# Engineering an antibody Fv against PRTRC system protein C

The target is PRTRC system protein C from Chloroflexota.

Target sequence: MTERTNDTQPRIFKTGSTTITEDESTSGLTAEQVRDVLKYQFPEVANATINTRTTHDGQEIIEFLPKPGRKG

Starting Fv, numbered sequentially along each chain: VH: QVQLQESGPGLVKPSQTLSLTCSFSGFSINTENYYWGWIRQPSGKGLEWLAYIDSDDDTDYNPSLKSRLTISKDTSKNQVSLKITSVTAADTAVYFCARVKLLIASYWGQGTLVTVSS VL: DIQMTQSTSSLSASVGDRVTITCRASQRIDNGLAWYQQKPGKAVKLLIYYNKYLYSGVPSRFSGSGSGTDYTLTISSLQQEDFATYFCQQLGSNPPTFGQGTKLEIK

The predicted pose of the binder on its target:
Amino acid sequence: MTERTNDTQPRIFKTGSTTITEDESTSGLTAEQVRDVLKYQFPEVANATINTRTTHDGQEIIEFLPKPGRKG
Amino acid sequence: QVQLQESGPGLVKPSQTLSLTCSFSGFSINTENYYWGWIRQPSGKGLEWLAYIDSDDDTDYNPSLKSRLTISKDTSKNQVSLKITSVTAADTAVYFCARVKLLIASYWGQGTLVTVSS
Amino acid sequence: DIQMTQSTSSLSASVGDRVTITCRASQRIDNGLAWYQQKPGKAVKLLIYYNKYLYSGVPSRFSGSGSGTDYTLTISSLQQEDFATYFCQQLGSNPPTFGQGTKLEIK
Repeated sequence: MTERTNDTQPRIFKTGSTTITEDESTSGLTAEQVRDVLKYQFPEVANATINTRTTHDGQEIIEFLPKPGRKG
Repeated sequence: QVQLQESGPGLVKPSQTLSLTCSFSGFSINTENYYWGWIRQPSGKGLEWLAYIDSDDDTDYNPSLKSRLTISKDTSKNQVSLKITSVTAADTAVYFCARVKLLIASYWGQGTLVTVSS
Repeated sequence: DIQMTQSTSSLSASVGDRVTITCRASQRIDNGLAWYQQKPGKAVKLLIYYNKYLYSGVPSRFSGSGSGTDYTLTISSLQQEDFATYFCQQLGSNPPTFGQGTKLEIK
């Protein structure tokens, strides 16, 4: 398990059972733009519903609600 | 700070096996959602991807070279390796390793020249 | 496989010029394209990803445009450090493929 820091404020992206921690390749993109990026590796997210929530610790989570996903 | 460094033999004779290693620092190669790739560039020519390996040890190979390629990881050494069997002069190139996420190769090594010559 | 064609293999320009480099895909790639900069002996640098997004630390004089099969990298005011070879890469299907590169030289 890699260390987690709230100081970096990386968003978390969820699609099916896959969880992706943001890095510089998605920094500054809107949720819709991230969906566009994700669809090339996870085709099931192309038309996914986007749900944004924030955890107790201030972590932003963006959920792409497609059919059960494939491992990338 | 993420750093990638290729290491290779410099010179290889025809018909031998070329072995390359990419050493990573500042980042674990066992991190989910990353791919580790090898790309080469023959002199004066374009870039050619060779192979990827991911955190689940799933591999993908350039179909034109697949019978000669093997990519592997050693997580204890934080290294990714590529072997190319039965080399010829056509395998002379600069070889790069790269870290890929969401199909984007945002970190590359500086490359290592491998020459195939008798 | 999707083939990427950069029809110009080399291009001469002066500092301050507006430069365009083109890339054509053999089928539609729906903005699934990245641009890279290569200088001899240096690590390849990502400039633009998904046609529209400027990678972190890349100067704003670089931009991507195009759609469908035809894509363009633009350098709005060429600087001395921009003399390099530029590659496109398609991100739309496996296997990923590269254009053959366009070398940008001082005139």

Every structure and binding outcome described here is computed rather than measured.

## Variant 1: heavy Y107A

Heavy Tyr107, in CDR-H3, lies against target Glu24 and hydrogen bonds to it. After Y107A, the binder is predicted to hold the target about as tightly as the starting design, which remains the current lead.

Alanine makes no lasting contact, and heavy Arg99 loses its salt bridge to target Asp23. These interactions appear dispensable, perhaps because bonds to an exposed loop gain little over bonds to water.

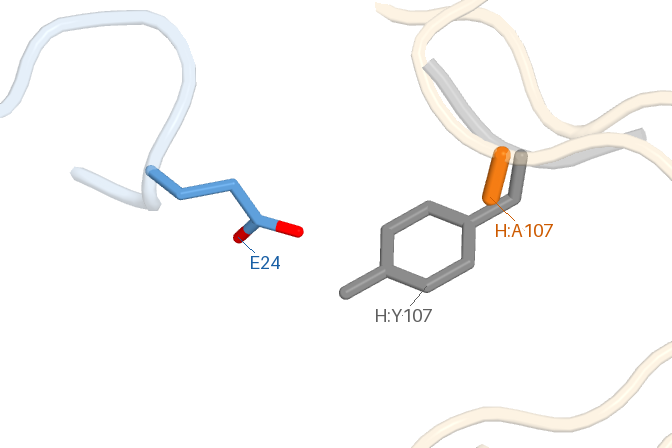
Heavy Y107A beside target Glu24, with the old side chain in gray, the new one in orange and the target in blue. In every panel, a dashed line is a polar contact in that particular model; only those that persist from model to model count as bonds in the text.

## Variant 2: light Y55N

Light Tyr55, in CDR-L2, also hydrogen bonds to target Glu24, and it rests on both Glu24 and Ser25. Relative to the current lead, Y55N is expected to bind worse and is set aside.

The variant cannot be placed reliably on the target. Asparagine may be too small to replace the ring's packing.

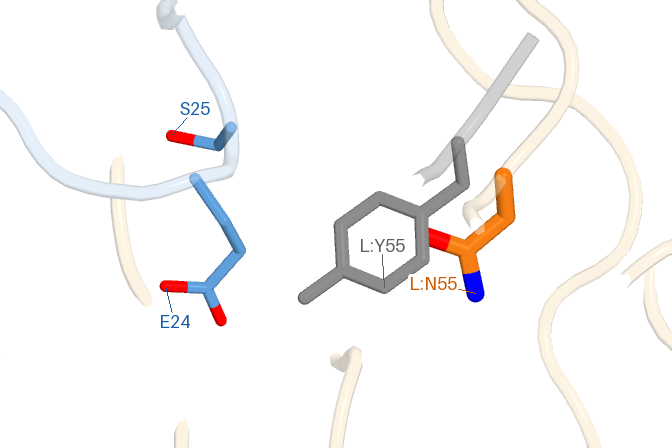
Light Y55N near target Glu24 and Ser25.

## Variant 3: light G32A

Light Gly32, in CDR-L1, hydrogen bonds through its backbone to Tyr40 on the target's helix. The computed result for G32A is tighter binding, and this variant becomes the current lead.

Ala32 packs against Tyr40 in place of that hydrogen bond, and light Tyr49, a framework residue, gains contact with target Val37. The added methyl group probably fills a small space beside the target's ring.

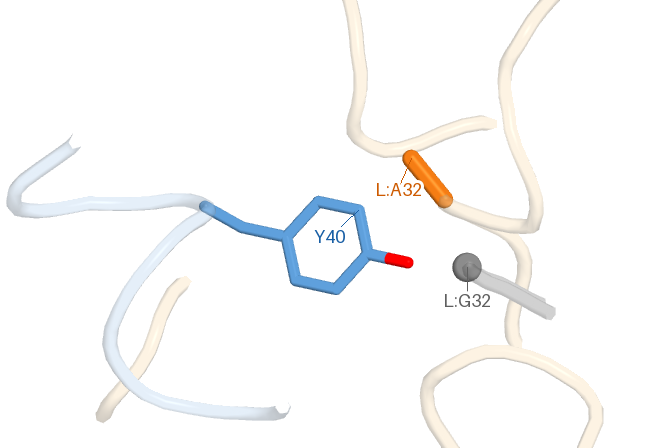
Light G32A next to target Tyr40.

## Variant 4: heavy L102D

Heavy Leu102, in CDR-H3, sits against target Val37 in the helix. The predicted affinity with L102D trails that of the current lead by a wide margin, so leucine stays.

No dependable bound structure emerges. A likely explanation is the cost of stripping water from a carboxylate to press it against a hydrophobic surface.

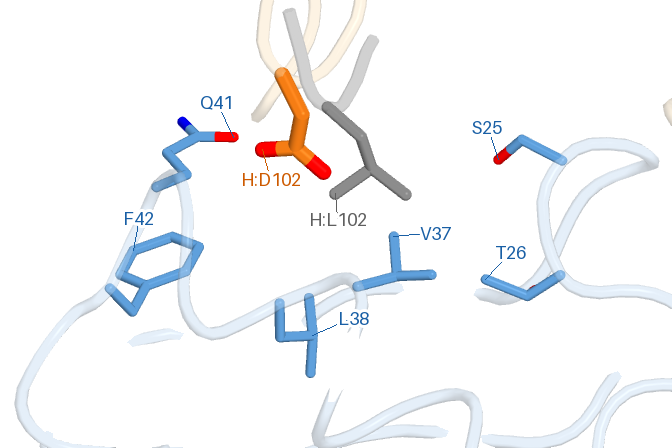
Heavy L102D, overlaid on the earlier design's pose, near target Val37, Leu38 and Gln41.

## Variant 5: light Y53L

Light Tyr53, in CDR-L2, spans target Leu29, Gln33, Asp36 and Val37, with a hydrogen bond to Asp36. After Y53L, the binder is modelled as holding the target more loosely than the current lead does, and tyrosine is retained.

The variant's position is too uncertain to assign contacts. Leucine lacks both the broad ring and the hydroxyl, and either could matter.

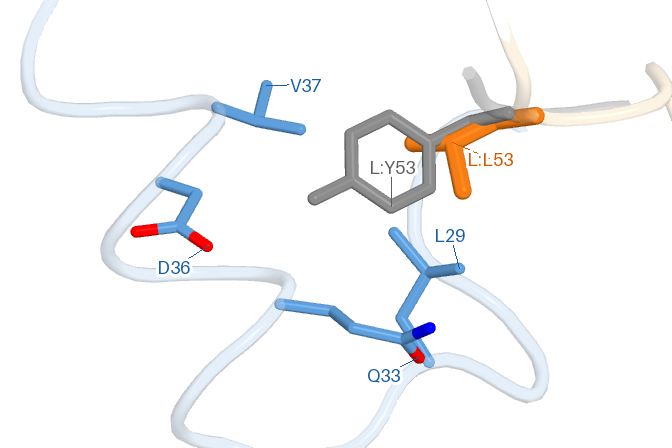
Light Y53L among target Leu29, Gln33, Asp36 and Val37.

## Variant 6: heavy N33G + W36Y

In CDR-H1, heavy Asn33 hydrogen bonds to the backbone of target Thr19, a strand residue, while heavy Trp36 has no consistent target contact. Relative to the current lead, N33G + W36Y is predicted to bind about the same, and neither mutation is kept.

Neither new residue steadily touches the target, and light Tyr49 loses contact with target Val37. The Asn33 hydrogen bond seems to contribute little, although the two mutations could offset each other.

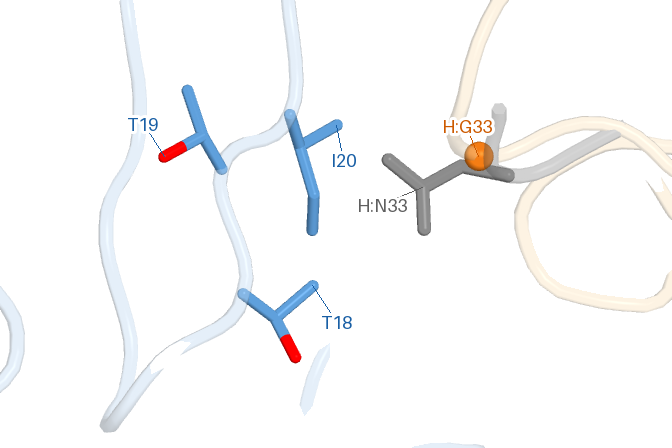
Heavy N33G beside target Thr18, Thr19 and Ile20.

## Variant 7: heavy K101R

Heavy Lys101, in CDR-H3, packs against target Asp23, forms a salt bridge with it and hydrogen bonds to the backbone of target Thr21. Computation gives tighter binding for K101R, which joins light G32A in the current lead.

Arginine preserves these interactions, and heavy Tyr34 now packs against Asp23 too. The flat guanidinium group, with its several hydrogen bond donors, may bridge the carboxylate and backbone more readily than lysine's single amine.

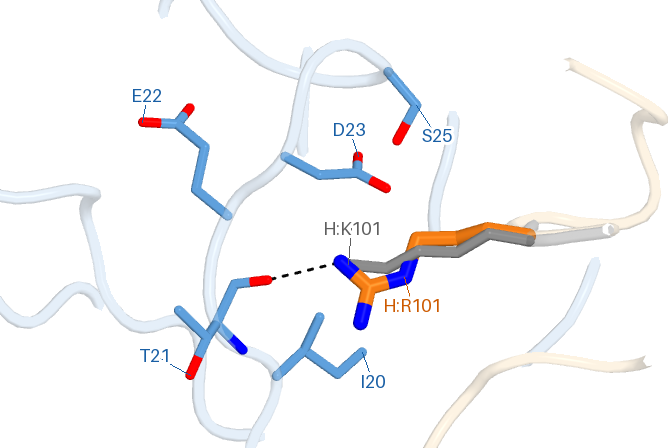
Heavy K101R along target Ile20, Thr21, Glu22 and Asp23.

## Variant 8: light Y50W + Y55R

In CDR-L2, light Tyr50 contacts target Val37 and Tyr40, while light Tyr55 rests on target Glu24 and Ser25. The predicted affinity with Y50W + Y55R falls far below that of the current lead, and both mutations are dropped.

The model settles on no trustworthy arrangement. Tryptophan may crowd the helix, or arginine may replace a ring poorly despite the nearby negative charge, but this variant cannot separate the two effects.

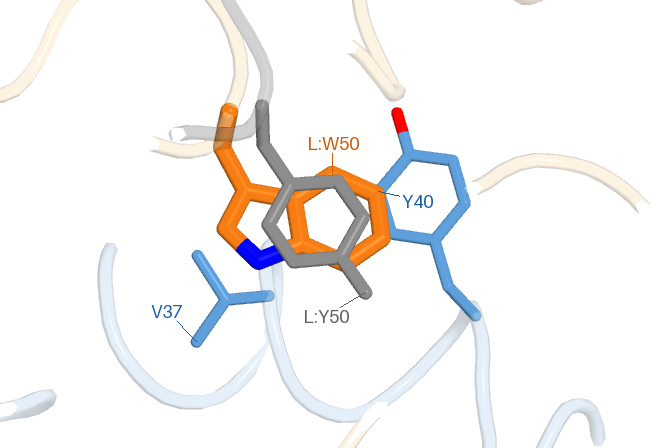
Light Y50W, overlaid on the earlier design's pose, beside target Val37 and Tyr40.

## Variant 9: heavy L103F

Heavy Leu103, in CDR-H3, only grazes target Tyr40. After L103F, the binder is expected to grip the target more loosely than the current lead does, so leucine remains.

Phe103 and heavy Leu102 both gain contact with target Gln41, while heavy Asn33 loses its packing against target Ile20. The larger ring may shift the binder, adding contact in one place at the expense of fit elsewhere.

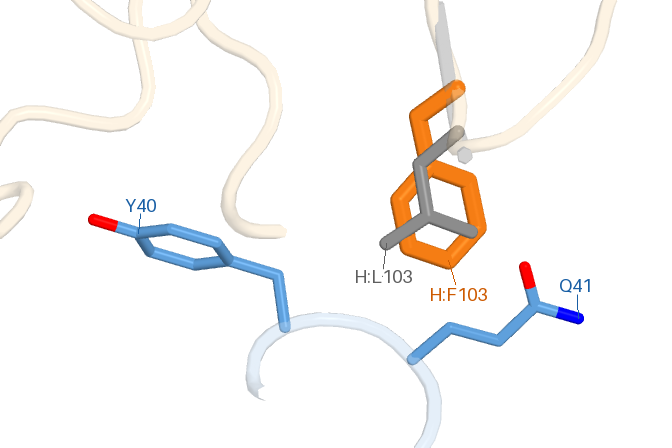
Heavy L103F near target Tyr40 and Gln41.

## Variant 10: heavy L102H

Heavy Leu102 still lies against target Val37. Relative to the current lead, L102H is predicted to bind worse and is not adopted.

Histidine keeps the Val37 contact. Heavy Leu103 gains packing against target Tyr40 and light Tyr55 gains a hydrogen bond to target Glu24, while light Tyr49 stops packing against target Ser25. Together with L102D, this suggests that the site prefers a nonpolar side chain.

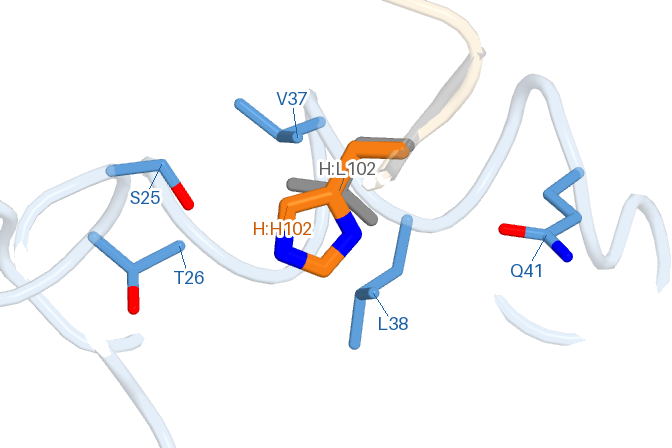
Heavy L102H near target Val37, Leu38 and Gln41.

## Variant 11: heavy N33Y

Heavy Asn33 touches target Ile20 and hydrogen bonds to the backbone of target Thr19. The computed result for N33Y is much weaker binding, and the current lead stands.

Tyrosine reaches target Thr18, Ile20 and Phe42 but gives up the hydrogen bond. Since the variant containing N33G loses that bond with little effect, excess bulk beside the strand is the likelier cause.

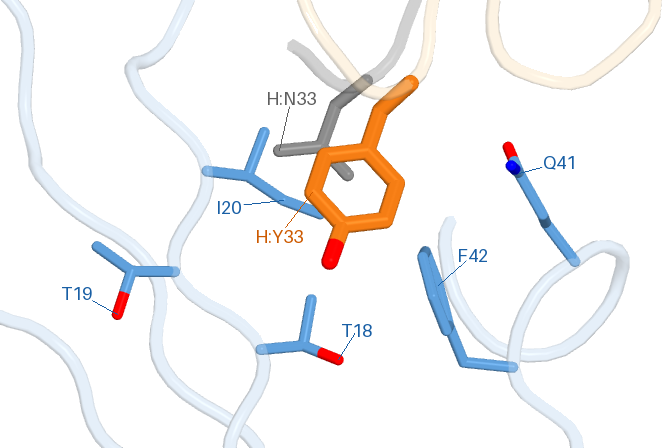
Heavy N33Y among target Thr18, Thr19, Ile20 and Phe42.

## Variant 12: light Y50F

Light Tyr50 leans on target Val37 and Tyr40. The predicted affinity with Y50F roughly equals that of the current lead, which is left unchanged.

Phenylalanine keeps both contacts. Heavy Leu103 gains packing against target Tyr40, and light Tyr53 loses packing against target Asp36. The ring at position 50 apparently does its job without the hydroxyl.

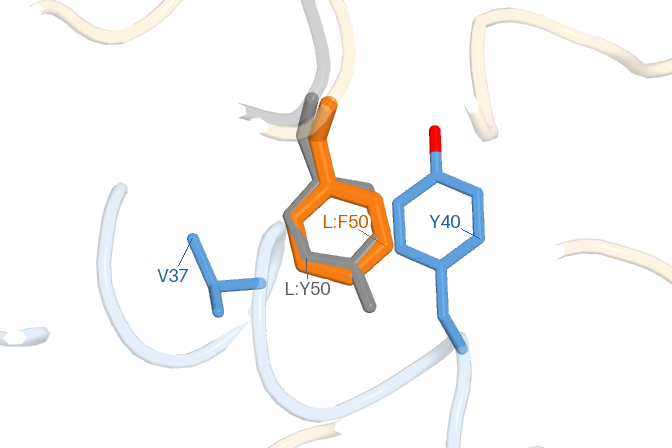
Light Y50F against target Val37 and Tyr40.

## Variant 13: heavy R101F

Heavy Arg101 lies against target Asp23, pairs with its charge and hydrogen bonds to the backbone of target Thr21. After R101F, the binder is predicted to hold the target less tightly than the current lead does, so arginine stays.

Phenylalanine packs against target Ile20, Glu22 and Asp23 but makes neither polar interaction. Heavy Tyr34 trades its hydrogen bond with the Asp23 side chain for bonds to the Thr21 and Asp23 backbone, and light Tyr49 reaches target Leu29. These gains probably cannot repay the lost charge pairing.

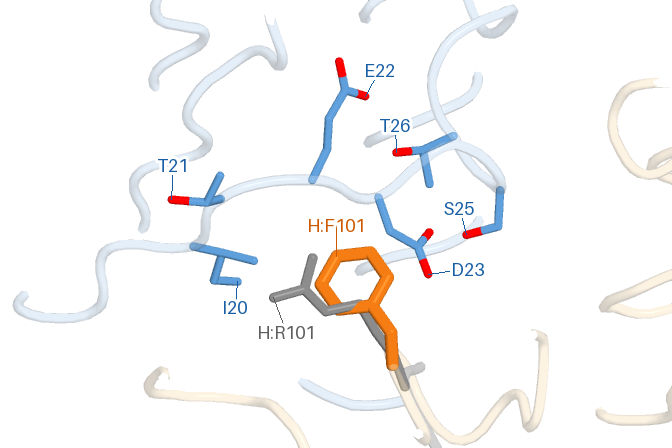
Heavy R101F along target Ile20, Thr21, Glu22 and Asp23.

## Variant 14: light Y53L

This mutation recurs, now alongside heavy Arg101. Light Tyr53 still covers target Leu29, Gln33, Asp36 and Val37 and hydrogen bonds to Asp36. Relative to the current lead, Y53L is expected to bind far worse and is discarded.

Leucine reaches only Leu29 and Gln33. Light Lys52 also loses its salt bridge to Asp36, and heavy Tyr34 its packing against target Asp23, although heavy Leu103 gains contact with target Tyr40. Tyrosine's length and hydroxyl likely help anchor CDR-L2 to the helix.

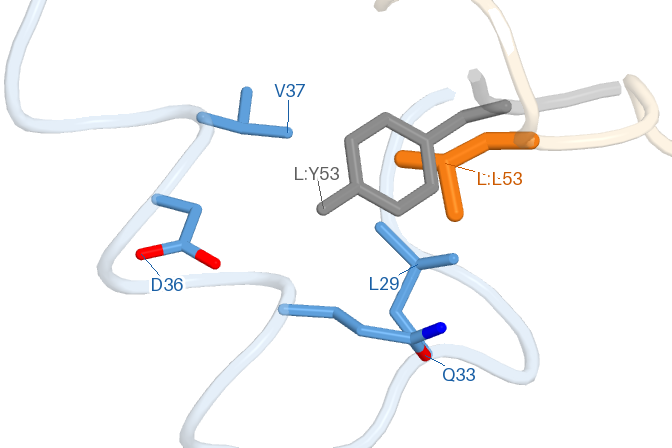
Light Y53L beside target Leu29, Gln33, Asp36 and Val37.

## Variant 15: heavy V100I + light Y55F

Heavy Val100, in CDR-H3, makes no persistent target contact, while light Tyr55 packs against target Glu24 and Ser25. Computation gives tighter binding for V100I + Y55F, and the pair enters the current lead.

Ile100 likewise has no steady contact, and Phe55 preserves the ring's packing. Heavy Leu103 now packs against target Tyr40 and Gln41, while light Tyr49 and Tyr53 lose packing against target Ser25 and Asp36, respectively. Isoleucine may adjust CDR-H3 from within, or losing the hydroxyl may ease burial of the ring, but neither mutation is tested alone.

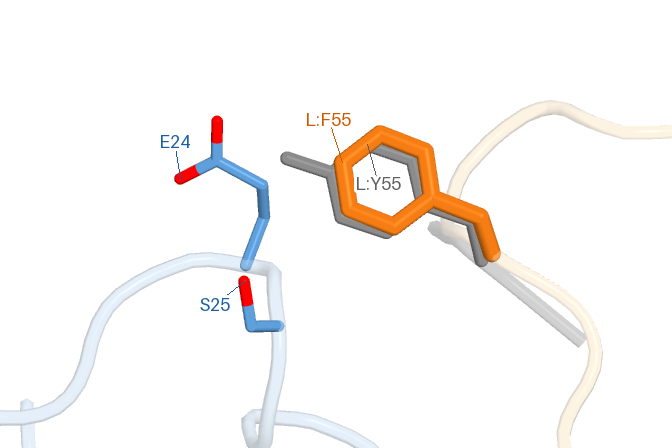
Light Y55F next to target Glu24 and Ser25.

## The final design

The best design is variant 15, carrying heavy V100I + K101R and light G32A + Y55F. It is predicted to bind far better than the starting Fv, with moderate confidence in the modelled interface.

Final sequence: VH: QVQLQESGPGLVKPSQTLSLTCSFSGFSINTENYYWGWIRQPSGKGLEWLAYIDSDDDTDYNPSLKSRLTISKDTSKNQVSLKITSVTAADTAVYFCARIRLLIASYWGQGTLVTVSS VL: DIQMTQSTSSLSASVGDRVTITCRASQRIDNALAWYQQKPGKAVKLLIYYNKYLFSGVPSRFSGSGSGTDYTLTISSLQQEDFATYFCQQLGSNPPTFGQGTKLEIK

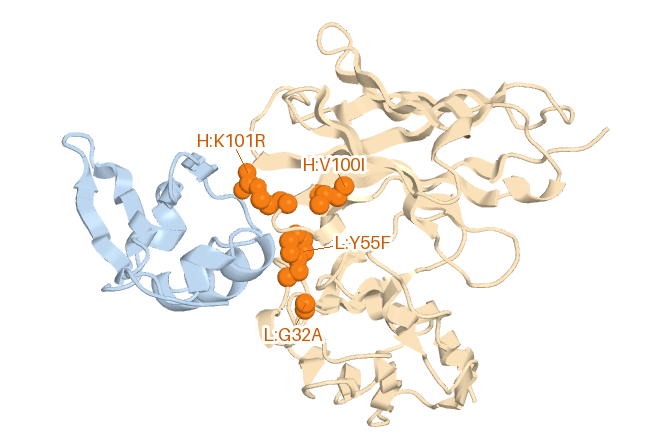
The final complex, with the target in pale blue, the binder in pale orange and side chains that differ from the start as orange spheres.

## What this target wants from a binder

At the target's acidic loop, the predictions favor positive charge and aromatic packing. Heavy position 101 does best with arginine, which engages target Asp23 and the Thr21 backbone, while heavy Arg99 pairs with target Asp23 and Glu24. Light position 55 suits a ring over target Glu24 and Ser25, with phenylalanine favored in combination with heavy Ile100.

Along the target's helix, they favor closely fitted, largely nonpolar surfaces: alanine at light 32, leucines at heavy 102 and 103, and tyrosine or phenylalanine at light 50. Light 53 calls for tyrosine, which both packs broadly and hydrogen bonds to target Asp36.

The predictions argue against polar or charged residues at heavy 102, bulky rings at heavy 33 and 103, removing the charge at heavy 101, and giving up the rings at light 53 and 55.